Q: The target is the pyrroline-5-carboxylate reductase dimerisation domain-containing protein from Micropruina glycogenica.

Target sequence: MAEVSRGIPAVSVANRAGLTPVFPPGGAADELFDRLGSTLPVASEQVLDATSVASATVAVYFAYLTAISDWVTAQGLPPEHPRRLVGAVFTGVNADLAEPAGFDELARHHATPGGQNERLLAGVRAAGVYDSIARELDRLLKA

Starting minibinder: MSDKLFVFYENGQFYVIFPGIVFEANSLKQLIAILKALSDITDDPNLKKKLDESRKEVKELLKEYEESDDEDNEELFEEFFEKLRKEQNQ

Predicted starting complex, target first:
């Protein structure tokens, strides 16, 4: 059973792009992962499992977009238009993900003091949304 | 080295087993991406063919699953991947 490496590639691995968590590193795994793109060696199976749980958030991301799109539909637009609008908004900021700035800093960059972005974020945070996400990630890791 | 390919499903996760390496995926799309990447880099034509055939079958499963209205079909996935595993080793 020695030297079996576990790897959890993202969907972007299809283009040999992205970051693949691996444990343990070394041996034959290093040769293979070098050909697949970037690797992220982690310190333990527990840490590797946490990266797997973190990658499971993609569906939550699209459910979040759905909630916004549904809300816009309720304001009176035929559903085709809110889908395109929400898609365009988030497509427009995806390039920021490549910047080295932290995500909290990127959130500040898209807000002004007292503006709508700041007020919405404060309300969502106060409602415990991000705390709830963390609790669900904990639940998945323990499962 | 090895021309055997093991792709299986267990407890809500997908696995691709390679000598000394296990790839894990949480979704059919992630699994398809892994199979494509492995196929693109493998030099063994027999293994490449198995990877491509497995990817094609998993893409058909994904399409069937996306067109289903209601559920993860645990038994459907278990039966599909058991069949796929048997095909890969004949």
């Amino acid at each position: 059973m020695a030297e079996v490496s576990r790897g959890i590639p993202a969907v972007s691995v299809a283009n040999r792009a992205g970051l693949t968590p691996v444990f343990p590193p070394g041996g034959a795994a290093d040769e293979l992962f070098d050909r697949l793109g970037s690797t992220l060696p982690v310190a333990s199976e527990q840490v590797l499992d946490a990266t797997s749980v973190a990658s499971a958030t993609v569906a939550v991301y699209f459910a979040y977009l759905t909630a916004i799109s549904d809300w816009v539909t309720a304001q009176g637009l035929p559903p085709e238009h809110p889908r395109r609008l929400v898609g365009a908004v988030f497509t427009g900021v995806n390039a920021d993900l490549a910047e080295p700035a932290g995500f909290d800093e990127l959130a500040r960059h898209h807000a002004t003091p007292g503006g709508q972005n700041e007020r919405l974020l404060a309300g969502v945070r106060a409602a415990g949304v991000y705390d709830s996400i963390a609790r669900e990630l904990d639940r998945l890791l323990k499962a | 080295m090895s021309d055997k390919l093991f792709v299986f499903y267990e407890n809500g996760q997908f696995y691709v087993i390679f000598p000394g390496i296990v790839f894990e995926a949480n979704s059919l799309k992630q699994l398809i991406a892994i199979l494509k990447a492995l196929s693109d880099i493998t030099d063994d034509p027999n293994l490449k063919k198995k990877l491509d055939e497995s990817r094609k079958e998993v893409k058909e499963l994904l399409k069937e699953y996306e067109e289903s209205d209601d559920e993860d079909n645990e038994e459907l996935f278990e039966e599909f991947f058991e069949k796929l595993r048997k095909e890969q080793n004949q």

All structures and outcomes here are computed predictions, with no experimental test behind them.

What does the swap L35F do to the binder?

A: It makes a better predicted binder, and this design becomes the reference. Position 35 lies in the binder's first helix, where neither leucine nor phenylalanine keeps a lasting contact with the target. The larger ring might help the binder's own packing, but the contacts don't explain the gain.

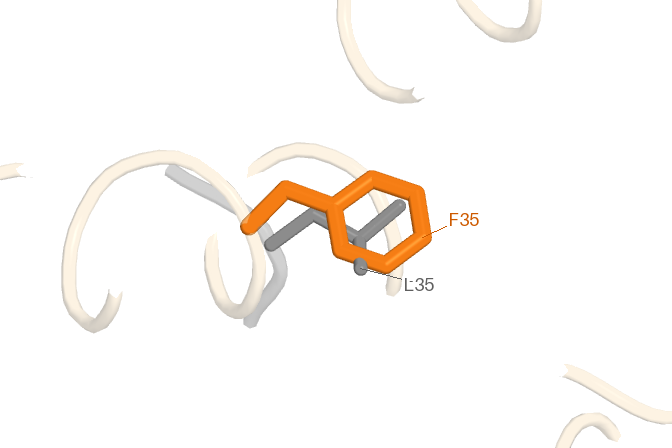
The L35F site, with no target residue near enough to draw; close-ups show the old side chain in gray, the new one in orange and target residues in blue. In every panel, a dashed line is a polar contact in that particular model; some don't hold up in repeat predictions, and the text doesn't count them.

Q: With F35 in place, what about A33L?

A: That design is a far poorer predicted binder. A33, in the same helix, rests against the target's V11 and A14, and with leucine there the complex can't be placed reliably. Alanine's methyl group seems to suit a close approach that the branched side chain disturbs.

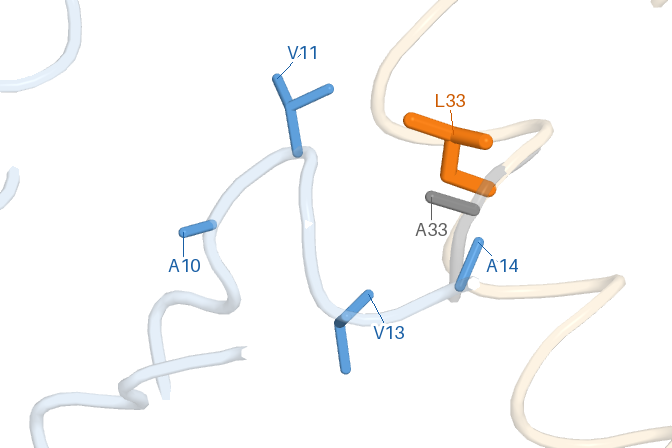
A33L beside the target's A10, V11, V13 and A14.

Q: How does G20R fare?

A: The result is a poorer predicted binder. G20 sits in the loop before the binder's third strand and forms a backbone hydrogen bond with the target's S5. Arginine keeps that bond but adds no contact, and the binder's L38 loses touch with the target's L36. Glycine may allow a backbone shape that arginine adopts less easily.

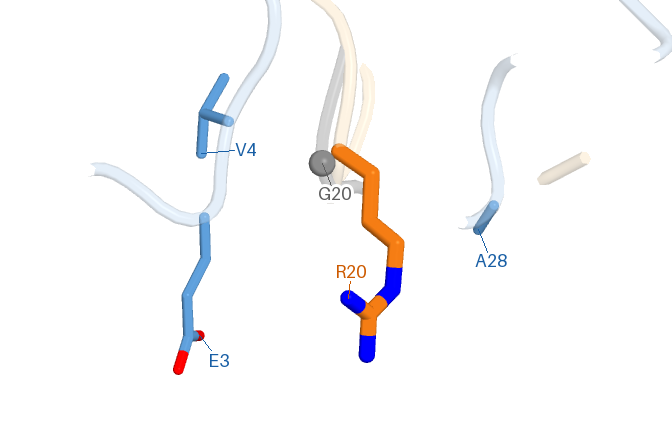
G20R with the target's E3, V4 and A28.

Q: And L38N?

A: This is a much poorer predicted binder. In the reference, L38 extends from the first helix to meet the target's L36, whereas the asparagine design has no dependable binding arrangement. A polar amide is probably a bad substitute for leucine on this greasy surface.

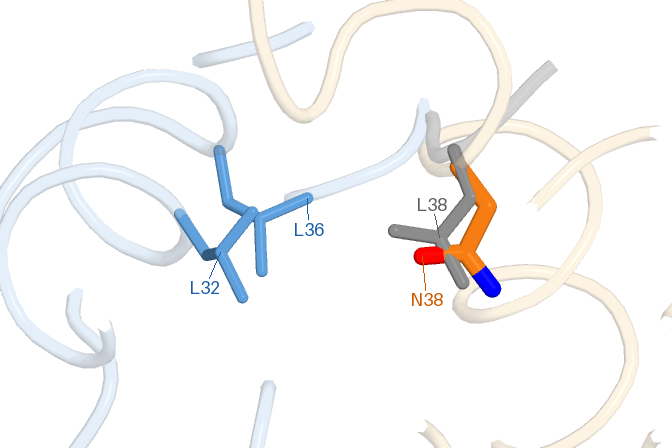
L38N near the target's L32 and L36.

Q: What happens with I34Y?

A: It gives a poorer predicted binder. I34, on the first helix, leans against the target's P9. Tyrosine does too, and adds a hydrogen bond to that proline's backbone. Other contacts shift, however: the binder's I21 and A37 gain the target's A28 and L36, while its V22, F23 and A33 lose V4, L36 and A14, respectively. Accommodating the ring may cost more than the new bond returns.

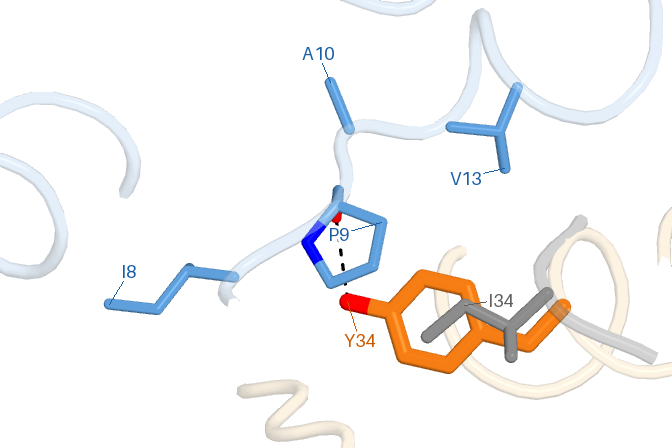
I34Y alongside the target's I8, P9, A10 and V13.

Q: How does E24D compare with the reference?

A: It comes out as a poorer predicted binder. E24, in the third strand, makes a salt bridge with the target's R6 and a backbone hydrogen bond with its G7, and aspartate retains both. The binder's V22 loses the target's V4, while its I41 gains L32. The shorter side chain may hold the charge less comfortably, though the contacts give no clear cause.

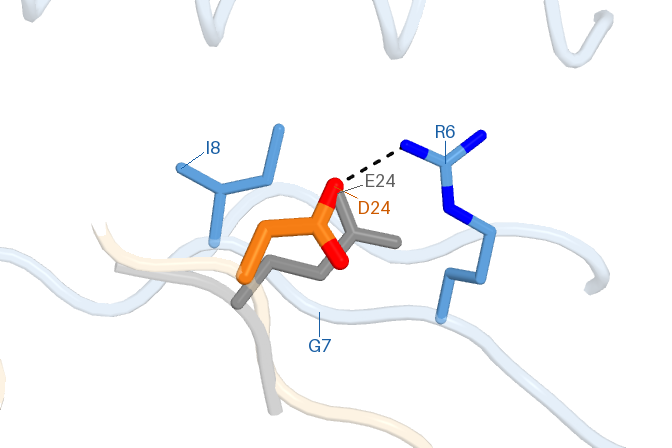
E24D with the target's R6, G7 and I8.

Q: What comes of K29Q?

A: It is about as good a predicted binder as the reference, which stays unchanged. Lysine and glutamine at this first-helix position both merely graze the target's V11, so the positive charge appears to matter little here.

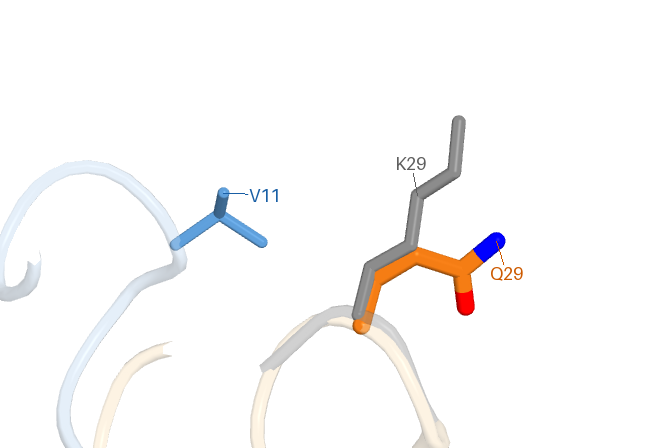
K29Q near the target's V11.

Q: What about E24I?

A: This design is neither a better nor a poorer predicted binder, so E24 stays. Isoleucine replaces the salt bridge with a nonpolar contact against the target's R6 and keeps the backbone bond to its G7. The binder's N26 switches its hydrogen bond from the target's S55 to S52. The salt bridge looks dispensable, perhaps because isoleucine suits a strand and can lie along arginine's carbon chain.

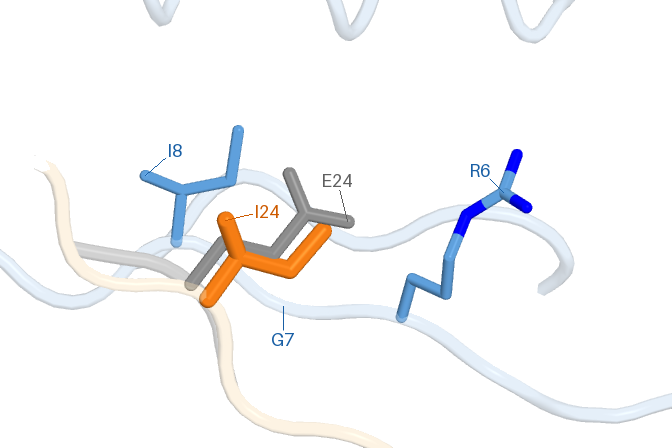
E24I beside the target's R6, G7 and I8.

Q: And E24K at the same position?

A: Lysine makes a far poorer predicted binder. The reference's links to the target's R6 and G7 give way to a complex too uncertain to interpret. Since the uncharged isoleucine is tolerated, the likely trouble is placing a positive charge beside that arginine.

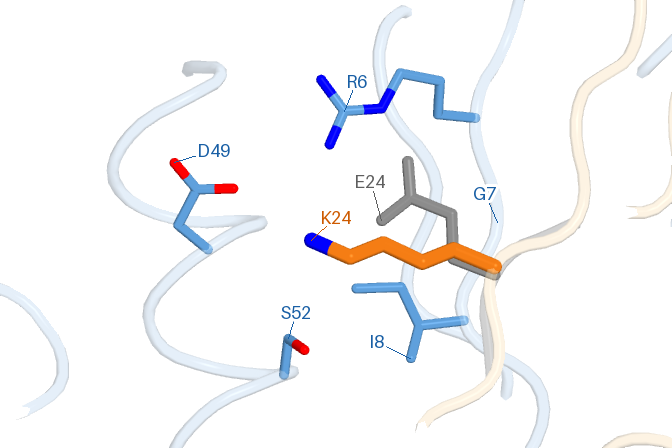
E24K among the target's R6, G7, I8, D49 and S52.

Q: What does A33D do?

A: It yields a poorer predicted binder. Aspartate still touches the target's A14 but loses alanine's contact with V11. The hydrogen bonds from the binder's N26 to the target's S55, and from its K36 to the backbone of A14, also disappear. A charged group is probably unwelcome against these nonpolar residues.

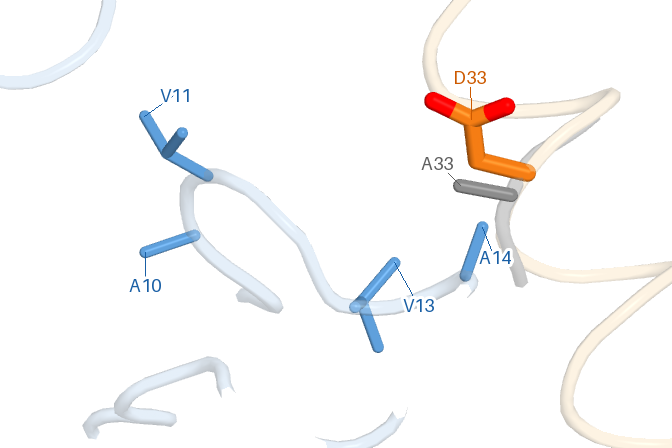
A33D facing the target's A10, V11, V13 and A14.

Q: How does the design with I21H do?

A: It is a much poorer predicted binder. From the third strand, I21 nestles against the target's A29, L32 and F33, and with histidine no trustworthy complex emerges. That hydrophobic patch likely offers little to satisfy the ring's polar nitrogens, and the swap also removes a residue that favors strands.

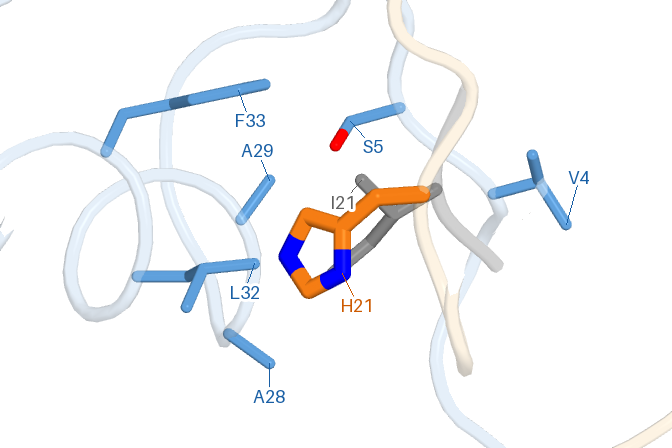
I21H with the target's V4, S5, A28, A29, L32 and F33.

Q: What is the effect of A37P?

A: Proline leaves the design a poorer predicted binder. A37 touches the target's V13, whereas proline meets A14, and the binder's neighboring K36 loses its hold on A14. Further off, the binder's V22 loses the target's V4, its I21 and E24 gain S5 and I8, and E24 comes close to the target's like-charged D49. Proline cannot donate a backbone hydrogen bond, so it plausibly distorts the first helix and shifts the fit.

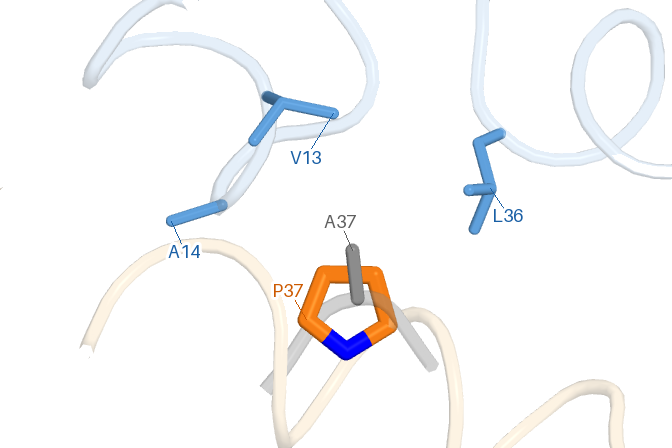
A37P near the target's V13, A14 and L36.

Q: What about A33S?

A: A poorer predicted binder results. Serine preserves alanine's contacts with the target's V11 and A14 and adds a hydrogen bond to the V11 backbone, while the binder's N26 loses its bond to the target's S55. The added bond may not repay the cost of drawing a hydroxyl out of water, and serine is also less suited to helices.

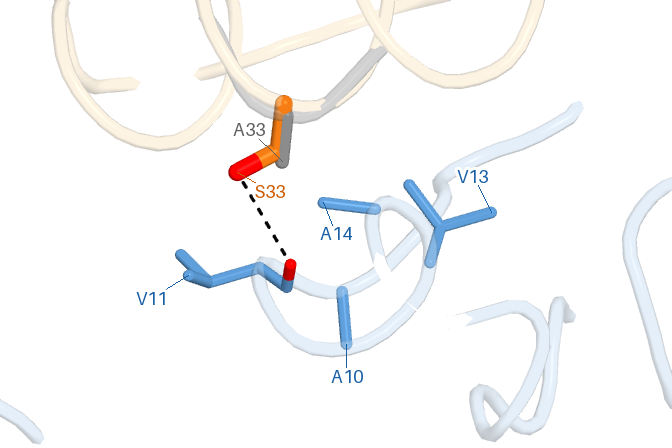
A33S beside the target's A10, V11, V13 and A14.

Q: How does D40L turn out?

A: Compared with the reference, it is a poorer predicted binder. Both side chains at this first-helix position only brush the target's A14, so leucine finds little to bury itself against. Meanwhile the binder's V22 and L38 lose the target's V4 and L36, and its K36 loses the bond to the A14 backbone. Why those losses follow is unclear.

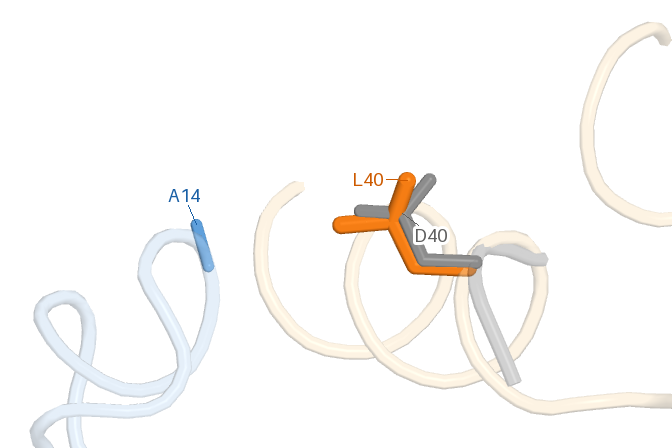
D40L near the target's A14.

Q: And A33Y?

A: Tyrosine gives a poorer predicted binder. It meets the target's P9 instead of V11 and A14, and the binder's K36 and A37 come away from the target's A14 and V13. Alanine thus outdoes leucine, aspartate, serine and tyrosine, suggesting that this spot favors a small, nonpolar residue. Size alone can't be the explanation, since leucine fares worse than the larger tyrosine.

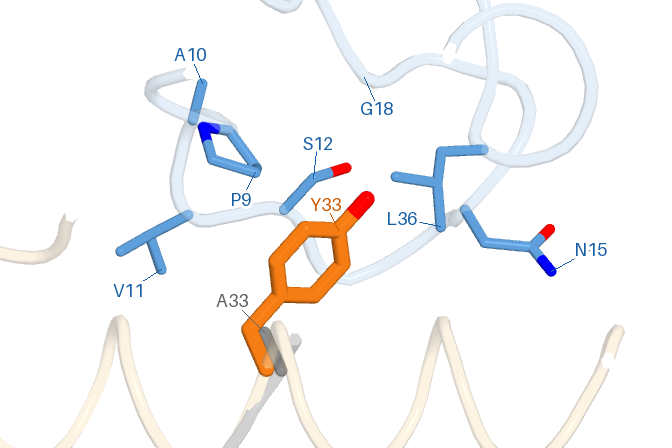
A33Y with the target's P9, A10, V11, S12, N15, G18 and L36.

Q: What does V22W do?

A: The design is a far poorer predicted binder. V22 touches the target's V4 and pairs the third strand with the target through backbone hydrogen bonds to S5 and G7. With tryptophan, the binder's placement becomes unreliable, possibly because the bulky ring interferes with that pairing.

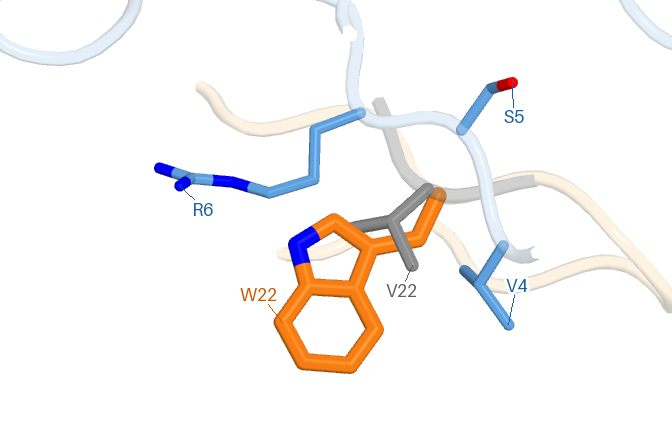
V22W alongside the target's V4, S5 and R6.

Q: How about N26V?

A: Here the swap produces a poorer predicted binder. N26, in the loop after the third strand, forms a hydrogen bond with the target's S55. Valine's side chain cannot do that and only skims the target's S52 and A56. The binder's V22 also loses the target's V4, while its I41 gains L32. A polar residue seems the better match for these serines.

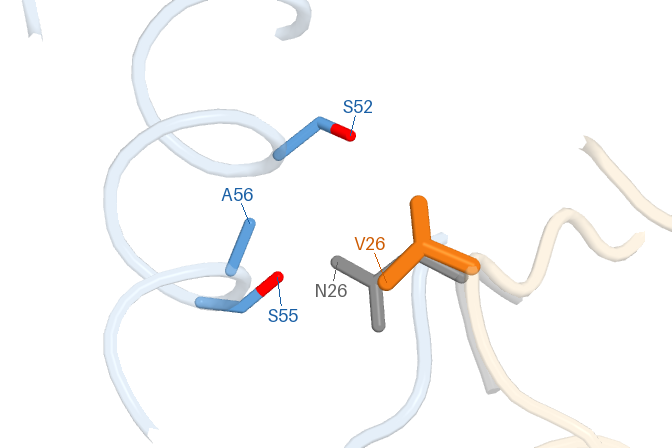
N26V near the target's S52, S55 and A56.

Q: What happens with E24Q?

A: Glutamine makes a better predicted binder, and this design becomes the reference. The salt bridge gives way to hydrogen bonds with the target's R6 and S52, the backbone bond to G7 remains, and the side chain now lies against I8. The binder's N26 also gains a bond to the target's S52. A neutral amide keeps glutamate's reach and can both donate and accept hydrogen bonds, which may suit this mixed surface better than a charge.

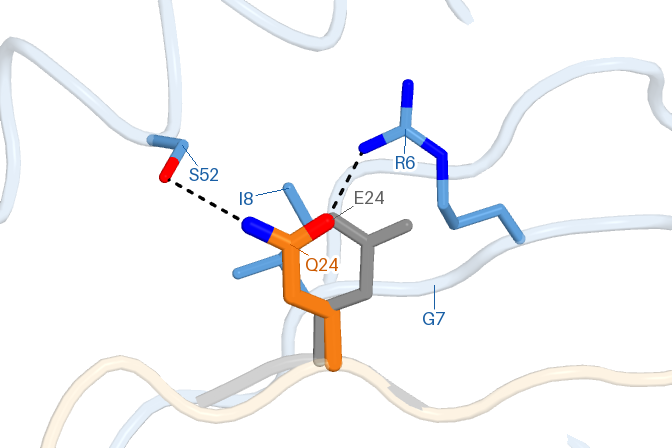
E24Q with the target's R6, G7, I8 and S52.

Q: With F35 and Q24 in place, what does F23I do?

A: It is a better predicted binder and takes over as the reference. F23, in the third strand, contacts the target's P9, L32, F33 and L36, of which isoleucine keeps only P9 and F33. The binder's I21, A37 and L38 gain the target's A28, L36 and L32, respectively, while its M1, I21 and V22 lose L32, F33 and V4. The smaller, strand-favoring side chain may let the helix settle against the leucines that the ring had covered.

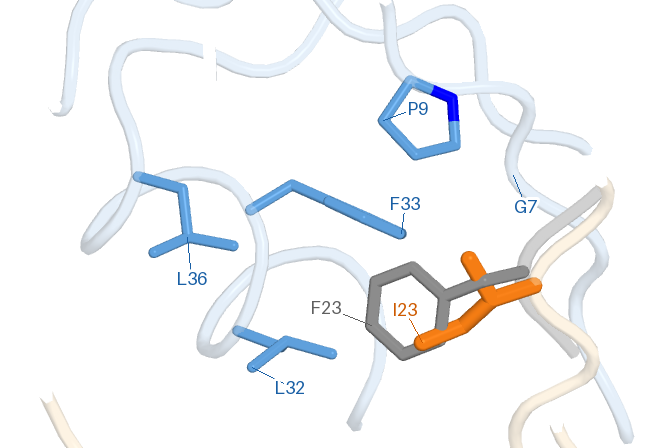
F23I among the target's G7, P9, L32, F33 and L36.

Q: Which design is best overall?

A: The one carrying L35F, E24Q and F23I, which is a far better predicted binder than the starting design.

Final sequence: MSDKLFVFYENGQFYVIFPGIVIQANSLKQLIAIFKALSDITDDPNLKKKLDESRKEVKELLKEYEESDDEDNEELFEEFFEKLRKEQNQ

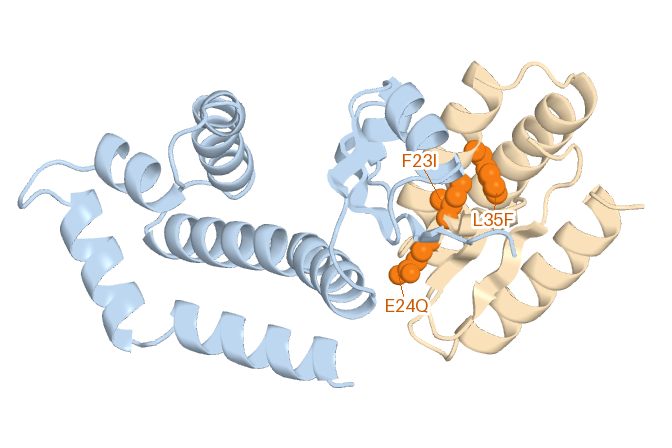
The final complex, with the target in pale blue, the binder in pale orange and the side chains that differ from the start as orange spheres.

Q: So what does this target want from a binder?

A: The predictions favor a strand and a helix working together. The binder's G20, V22 and Q24 pair through their backbones with the target's S5 and G7, with glycine preferred to arginine at 20 and compact valine to tryptophan at 22. Aliphatic side chains at the binder's 21, 23, 34 and 38, joined by I41, cover the hydrophobic surface around the target's P9, L32, F33 and L36. Alanines at binder positions 33 and 37 suit the close approach to the target's V11 and V13, while the binder's K36 bonds to the backbone of the target's A14.

For polar contacts, the predictions favor the binder's neutral Q24 beside the target's R6 and its N26 beside the target's S52. They also prefer phenylalanine at binder position 35 and aspartate at 40, though neither makes a firm contact.

They weigh most heavily against polar residues at binder positions 21 and 38, tryptophan at 22, lysine at 24 and leucine at 33. The other replacements for A33, tyrosine at 34 and proline at 37 are also disfavored, and an added hydrogen bond does not by itself make a better predicted binder.